# Minibinder design against an alphaproteobacterial glyoxalase-superfamily protein

The binder covers a protruding loop and the neighbouring strands of its target, a Glyoxalase/Bleomycin resistance protein/Dioxygenase superfamily protein from Alphaproteobacteria. All structures and binding effects here are computed, and none comes from experiment.

Target sequence: MTFLNLVVLRAKDVARLGQFYEALGLSFVRERHGSGPEHLAATAGGMTLEIYPWAQGRGTEGLRIGFQVDDVEMRLAAALAQGATLVTAFKDGPWGPRAVVTDPEGHIVELAGAAS

Starting binder, a 76-residue minibinder with three helices: MARSPEDRELERLRREFERLMEEYMEENPEEFADEEEARAQYRRQMRKFEEAARRGLASARRMIRRFRRRRRRAAR

Predicted structure:
């Protein structure tokens, strides 16, 4: 049985990107493993999302990641306030509420709610 | 038996759902910024349909009915 258990994002400003994802409802803790770089870690849906310092040739710009959130309109507004760029405006269509942004570091973030 | 009536009905429901999604996307081209976004949504919904189908006919039918109802509301 294979499960996705870890995703790592690279950020030029780790703390700022952490604040962005906290606006989506995640809670980060500060971690360090051995002599490695200090980073942020959060648990989402049984997997770990980490934010590490950016390094040339090791960036994650353009990565697409999706989150199911409790209130897509609210989370979209919070994301825009934290420096996101709108890609696809909010719509509550046949598959549920949805919007898409890019985060301040260039990752594509899809926000979706449960269809009711 | 090698093939049940339930399996044949699930196949029909799958084709129906694909058709519904294709029609909606054709009618609402502006909902997606590009082809990559549209394809990702289509595949995500097909995965959800397959999960519902594994639970049985009732689950698959419920998903289709919900899609139709929400499509009508989105159209006004």
């Amino acid at each position: 049985m294979t499960f996705l258990n870890l995703v790592v994002l690279r950020a030029k400003d780790v703390a700022r990107l952490g604040q962005f994802y906290e606006a989506l409802g995640l809670s980060f803790v500060r971690e360090r493993h051995g002599s490695g770089p200090e980073h942020l870690a959060a648990t989402a849906g049984g997997m770990t999302l980490e934010i590490y310092p950016w390094a040339q040739g090791r960036g994650t710009e353009g990565l697409r990641i999706g989150f199911q959130v409790d209130d897509v309109e609210m989370r979209l507004a919070a994301a825009l306030a934290q420096g996101a760029t709108l890609v696809t405006a909010f719509k509550d269509g046949p598959w549920g509420p949805r919007a898409v942004v890019t985060d301040p570091e260039g990752h594509i973030v899809e926000l979706a709610g449960a269809a009711s | 038996m090698a093939r049940s009536p339930e399996d044949r009905e699930l196949e029909r429901l799958r084709r129906e759902f694909e058709r519904l999604m294709e029609e909606y996307m054709e009618e609402n081209p502006e909902e997606f910024a590009d082809e990559e976004e549209a394809r990702a949504q289509y595949r995500r919904q097909m995965r959800k349909f397959e999960e519902a189908a594994r639970r049985g006919l009732a689950s698959a039918r419920r998903m289709i009915r919900r899609f139709r109802r929400r499509r009508r509301r989105a159209a006004r």

The target loop runs from Lys91 through Asp92, Gly93 and Pro94 to Trp95. Beside it, the strands present Arg64, Thr88, Arg98 and Glu110, and the chain ends in Ala115 and Ser116. Each trial mutates the binder and is compared with the working design, the best one so far.

## Trial 1: E31K

Binder Glu31, in the loop after helix 1, forms a salt bridge with target Lys91, hydrogen-bonds to Trp95 and lies against both. The mutation is predicted to impair binding and is dropped. No reliable pose emerges, plausibly because charge reversal turns the attraction to Lys91 into repulsion.

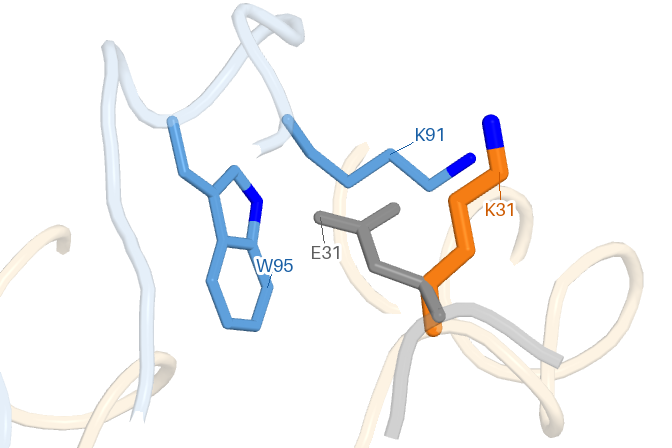
E31K near target Lys91 and Trp95, with the old side chain gray, the new one orange and target residues blue. Each close-up shows one of several predicted models, with close polar atoms joined by dashes; only those that persist from model to model count as bonds in the text.

## Trial 2: E31D

The same glutamate, paired with target Lys91 and touching Trp95, becomes a shorter acid. This is expected to enhance affinity, and E31D enters the working design. Asp31 keeps the salt bridge, gives up the Trp95 contacts and gains a backbone hydrogen bond to target Arg98, while binder Met21 now meets Trp95. The shorter side chain may let the loop sit closer without sacrificing its charge.

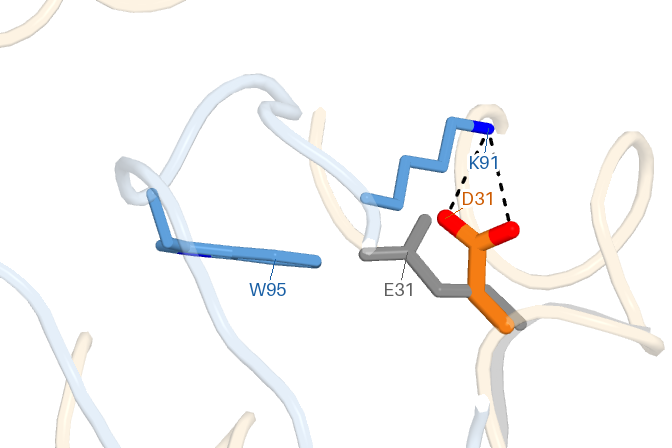
E31D beside target Lys91 and Trp95.

## Trial 3: E37D

Binder Glu37, in helix 2, hydrogen-bonds to target Thr88 and rests against Arg98 in a salt bridge. Aspartate is superior by the score and is carried forward. Of those contacts only the salt bridge survives, but binder Asp34 and Glu36 both pair with target Arg64. Target Arg98 also trades its packing against binder Phe32 for Gln41. The benefit probably comes from this wider resettling.

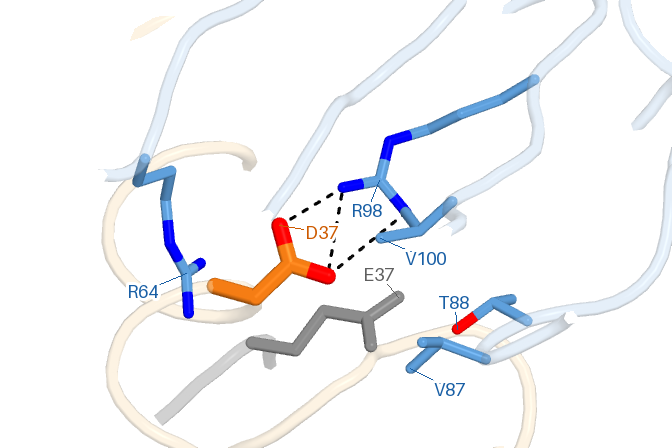
E37D with target Arg64, Val87, Thr88, Arg98 and Val100.

## Trial 4: A74L

Binder Ala74, near the end of helix 3, only grazes target Lys91, Gly93 and Pro94. Leucine is expected to reduce affinity sharply, so alanine stays. The complex cannot be modelled with confidence, which suggests that a bulkier residue disturbs how the helix sits against the target loop.

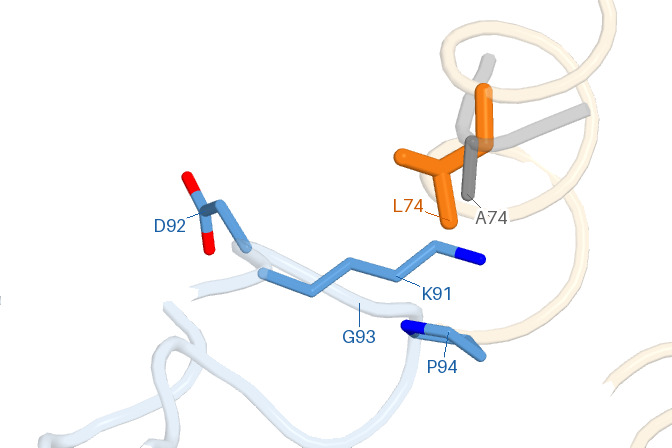
A74L facing target Lys91, Asp92, Gly93 and Pro94.

## Trial 5: R44K

In helix 2, binder Arg44 forms a salt bridge with target Glu110. The lysine variant is inferior by the score and is set aside. Lys44 still makes the bridge, but binder Asp37 comes close to the like-charged Glu110, and binder Glu36 loses target Arg64. Arginine's broader guanidinium group may hold this charged network in a better arrangement.

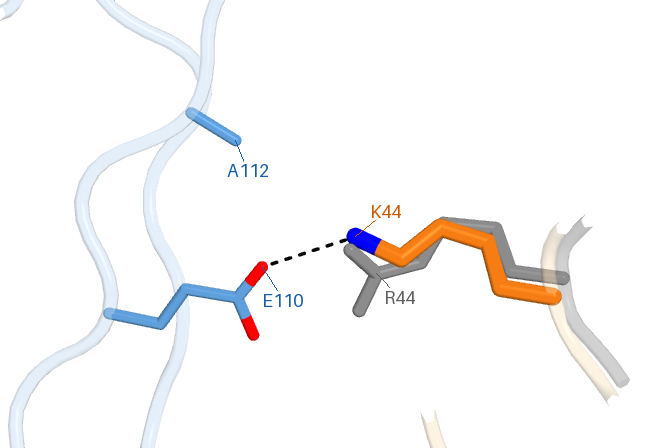
R44K near target Glu110 and Ala112.

## Trial 6: R70K

Binder Arg70, in helix 3, pairs with target Asp92, lies against Pro94, Ala115 and Ser116, and hydrogen-bonds to the Ser116 backbone. Predicted binding is essentially unchanged, and the working design keeps arginine. Lys70 lacks the salt bridge but contacts Gly93 and Pro94 and hydrogen-bonds to Ser116. Either long, basic side chain seems able to serve here.

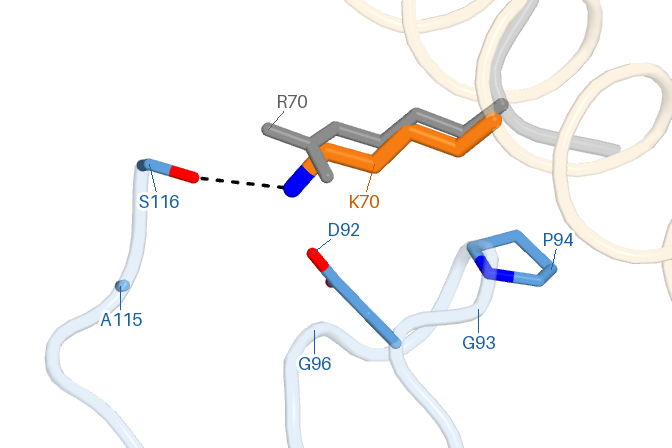
R70K among target Asp92, Gly93, Pro94, Ala115 and Ser116.

## Trial 7: Y24L

From helix 1, binder Tyr24 hydrogen-bonds to target Lys91 and rests on Pro94. The mutation is predicted to impair binding severely and is rejected. The variant has no dependable pose. Leucine is hydrophobic, but it offers neither a hydroxyl for the lysine nor a flat ring for the proline, and either loss could matter.

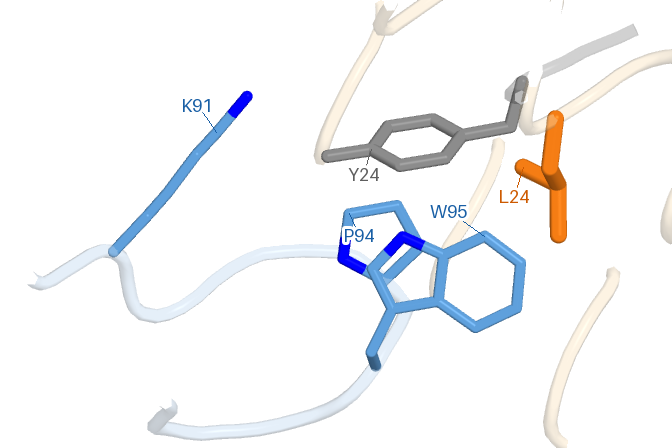
Y24L beside target Lys91, Pro94 and Trp95.

## Trial 8: Y42D

Binder Tyr42, in helix 2, has only a glancing contact with target Trp95. Aspartate is expected to reduce affinity, and tyrosine is retained. Asp42 makes no lasting target contact. Binder Met25 leaves Trp95, and binder Gln41 loses its contacts with target Arg98 and Glu110. The tyrosine may work indirectly, by supporting the residues that do meet the target.

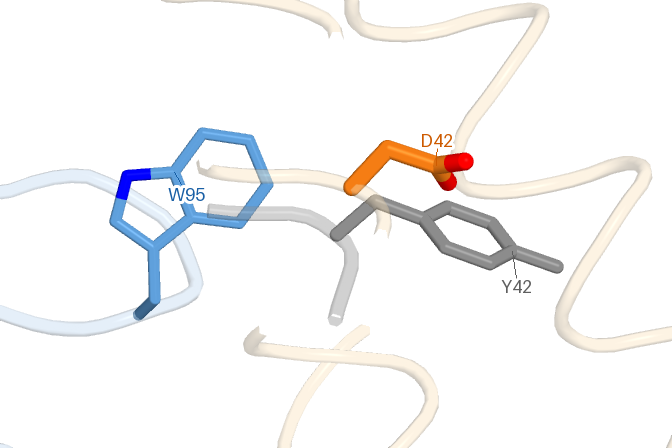
Y42D near target Trp95.

## Trial 9: R66M

Binder Arg66, in helix 3, just brushes target Ser116. Methionine proves inferior by the score and is not kept. It brushes Ser116 too, while binder Arg73 gains a hydrogen bond to that residue's backbone and binder Asp37 approaches target Glu110. These small changes do not clearly explain the result.

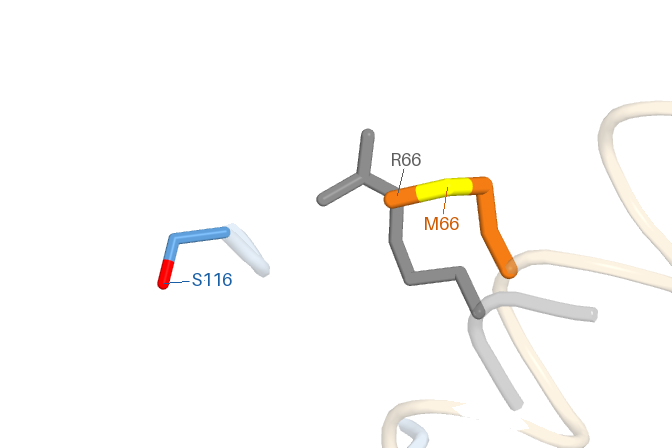
R66M near target Ser116.

## Trial 10: Y42M

Binder Tyr42, at the fringe of target Trp95, now becomes methionine. The model predicts impaired binding, so the working design stands. Met42 has no consistent target contact, and binder Met25 again loses Trp95. Since an acid and a flexible hydrophobic residue have this same effect, the aromatic ring's shape is probably what helps organize the site.

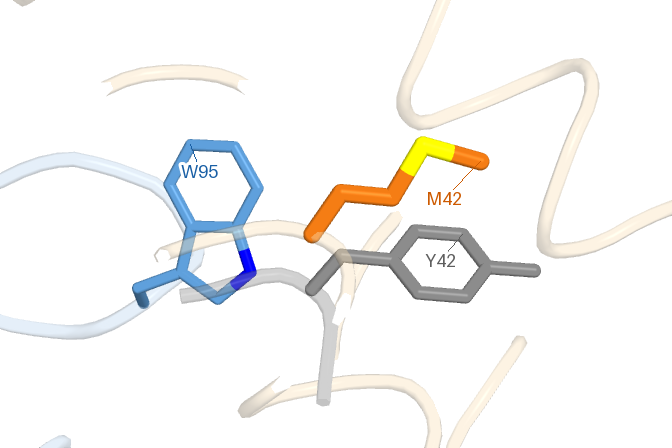
Y42M near target Trp95.

## Trial 11: K48R/A74L

Binder Lys48, in helix 2, has no persistent target contact, and Ala74 lightly touches target Lys91, Gly93 and Pro94. Together the mutations are expected to reduce affinity greatly, and both are discarded. Arg48 just reaches target Trp95. Leu74 presses on Lys91 and Gly93, while binder Arg70 loses its packing on Ser116 and Arg71 loses Pro94. A74L alone fares similarly in trial 4, making it the likely cause; the effect of K48R by itself is unknown.

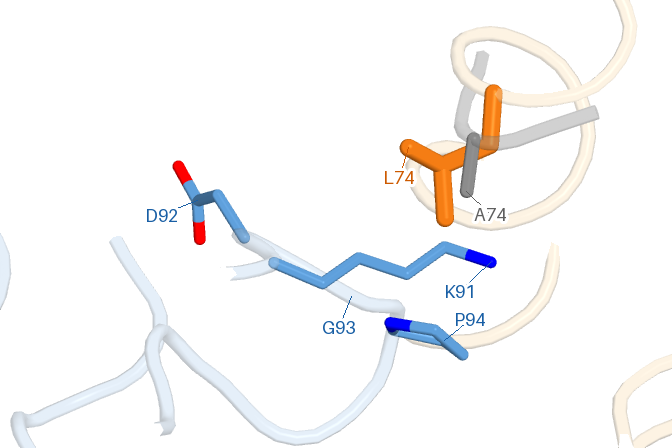
The A74L mutation of this pair, with target Lys91, Asp92, Gly93 and Pro94.

## Trial 12: N28H/Q45G

Binder Asn28, in the loop after helix 1, makes slight contact with target Lys91, and Gln45, in helix 2, lies against Trp95. The pair is predicted to improve binding, and both join the working design. His28 hydrogen-bonds to Lys91. Gly45 scarcely meets Trp95, but binder Gln41 gains a backbone hydrogen bond to it. A new partner for the lysine or more room for the tryptophan could each help, and the trial cannot separate them.

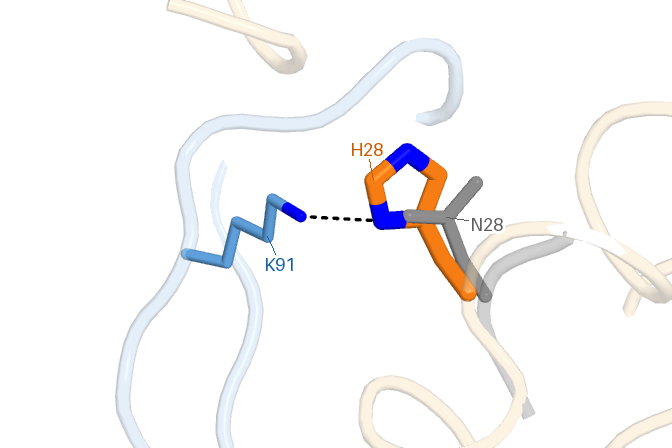
The N28H mutation of this pair, beside target Lys91.

## Trial 13: Y24K

Binder Tyr24 now contacts target Pro94 and Trp95 as well as hydrogen-bonding to Lys91. Lysine is far inferior by the score, so tyrosine remains. No trustworthy pose is found. Repulsion from Lys91 may contribute, but neutral leucine also fares badly, so losing the tyrosine's ring and hydroxyl is the likelier shared cause.

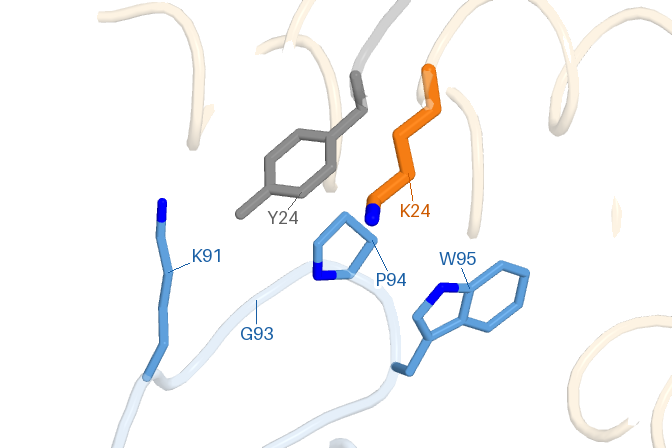
Y24K with target Lys91, Gly93, Pro94 and Trp95.

## Trial 14: A33G

Binder Ala33, in the loop before helix 2, makes a backbone hydrogen bond to target Thr88. A large reduction in affinity is expected, and the mutation is dropped. Gly33 keeps that bond, while at target Arg64 binder Asp37 gains a salt bridge and Glu36 loses its packing. The contacts hardly account for so large an effect, though glycine may make the loop too flexible.

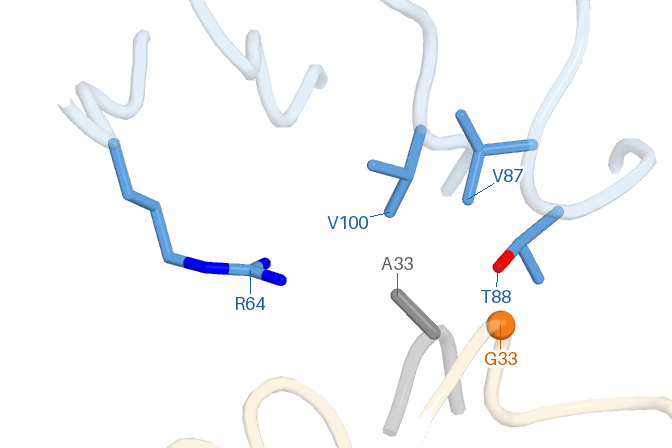
A33G near target Arg64, Val87, Thr88 and Val100.

## Trial 15: Q41M

Binder Gln41, in helix 2, lies against target Trp95 and Arg98, with a backbone hydrogen bond to Trp95 and a further hydrogen bond to Glu110. Methionine is expected to enhance affinity and is adopted. It keeps all of these except the Glu110 bond, and binder Asp37 no longer sits near that like charge. A nonpolar side chain probably suits the indole ring and the aliphatic stem of the arginine better than an amide does.

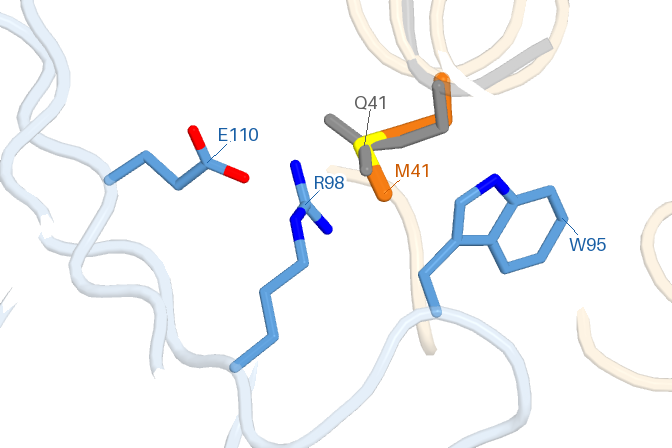
Q41M with target Trp95, Arg98 and Glu110.

## Trial 16: G45I

Binder Gly45 makes minimal contact with target Trp95. Isoleucine is predicted to impair binding substantially, and glycine stays. Ile45 does pack against Trp95, but three binder contacts disappear: His28 with target Lys91, Asp34 with Arg64, and the Met41 backbone with Trp95. Its branched bulk appears to shift the binder out of position.

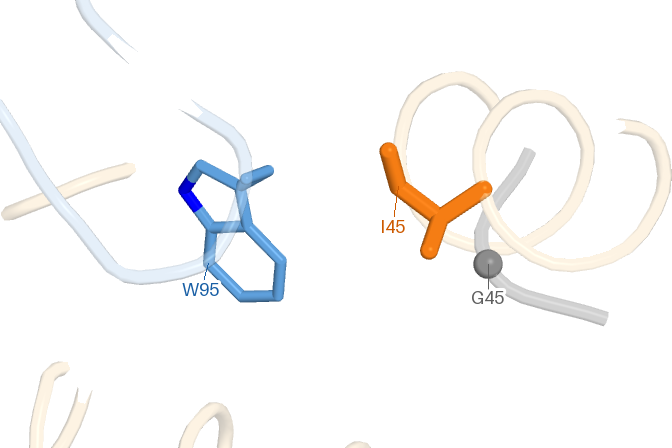
G45I beside target Trp95.

## The resulting design

The best design overall is the one from trial 15, carrying N28H/E31D/E37D/Q41M/Q45G. It is far superior to the start by the score, and its interface is predicted with confidence.

Final binder: MARSPEDRELERLRREFERLMEEYMEEHPEDFADEEDARAMYRRGMRKFEEAARRGLASARRMIRRFRRRRRRAAR

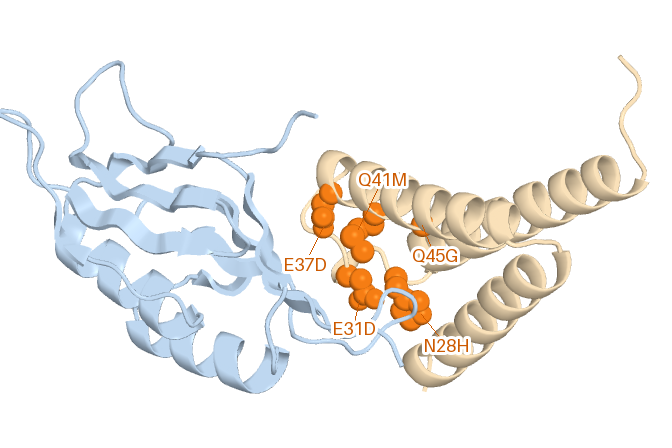
The whole final complex, with the target pale blue, the binder pale orange and side chains that differ from the start as orange spheres.

## What the predictions favor

The predictions favor a nonpolar pocket around target Pro94 and Trp95, built from binder Met21, Tyr24, Met25, Phe32, Met41 and Phe67. Position 24 does best as tyrosine, which also hydrogen-bonds to target Lys91, and position 41 prefers methionine to glutamine. Binder Tyr42 seems to support the pocket indirectly.

Around this pocket, complementary charge is favored. Target Lys91 takes binder Asp31 and a hydrogen bond from His28, target Arg98 takes Asp37, and target Arg64 takes Asp34. Aspartate outperforms glutamate at both 31 and 37. Opposite target Glu110, binder position 44 prefers arginine to lysine, whereas position 70 accepts either beside target Pro94 and Ser116.

The predictions argue against a positive charge at binder position 31, glycine at 33, methionine at 66, and leucine, lysine, aspartate or methionine where they were tried in place of the two tyrosines. They also favor keeping positions 45 and 74 small: isoleucine and leucine there can add contacts with the target loop, yet both sharply reduce predicted affinity.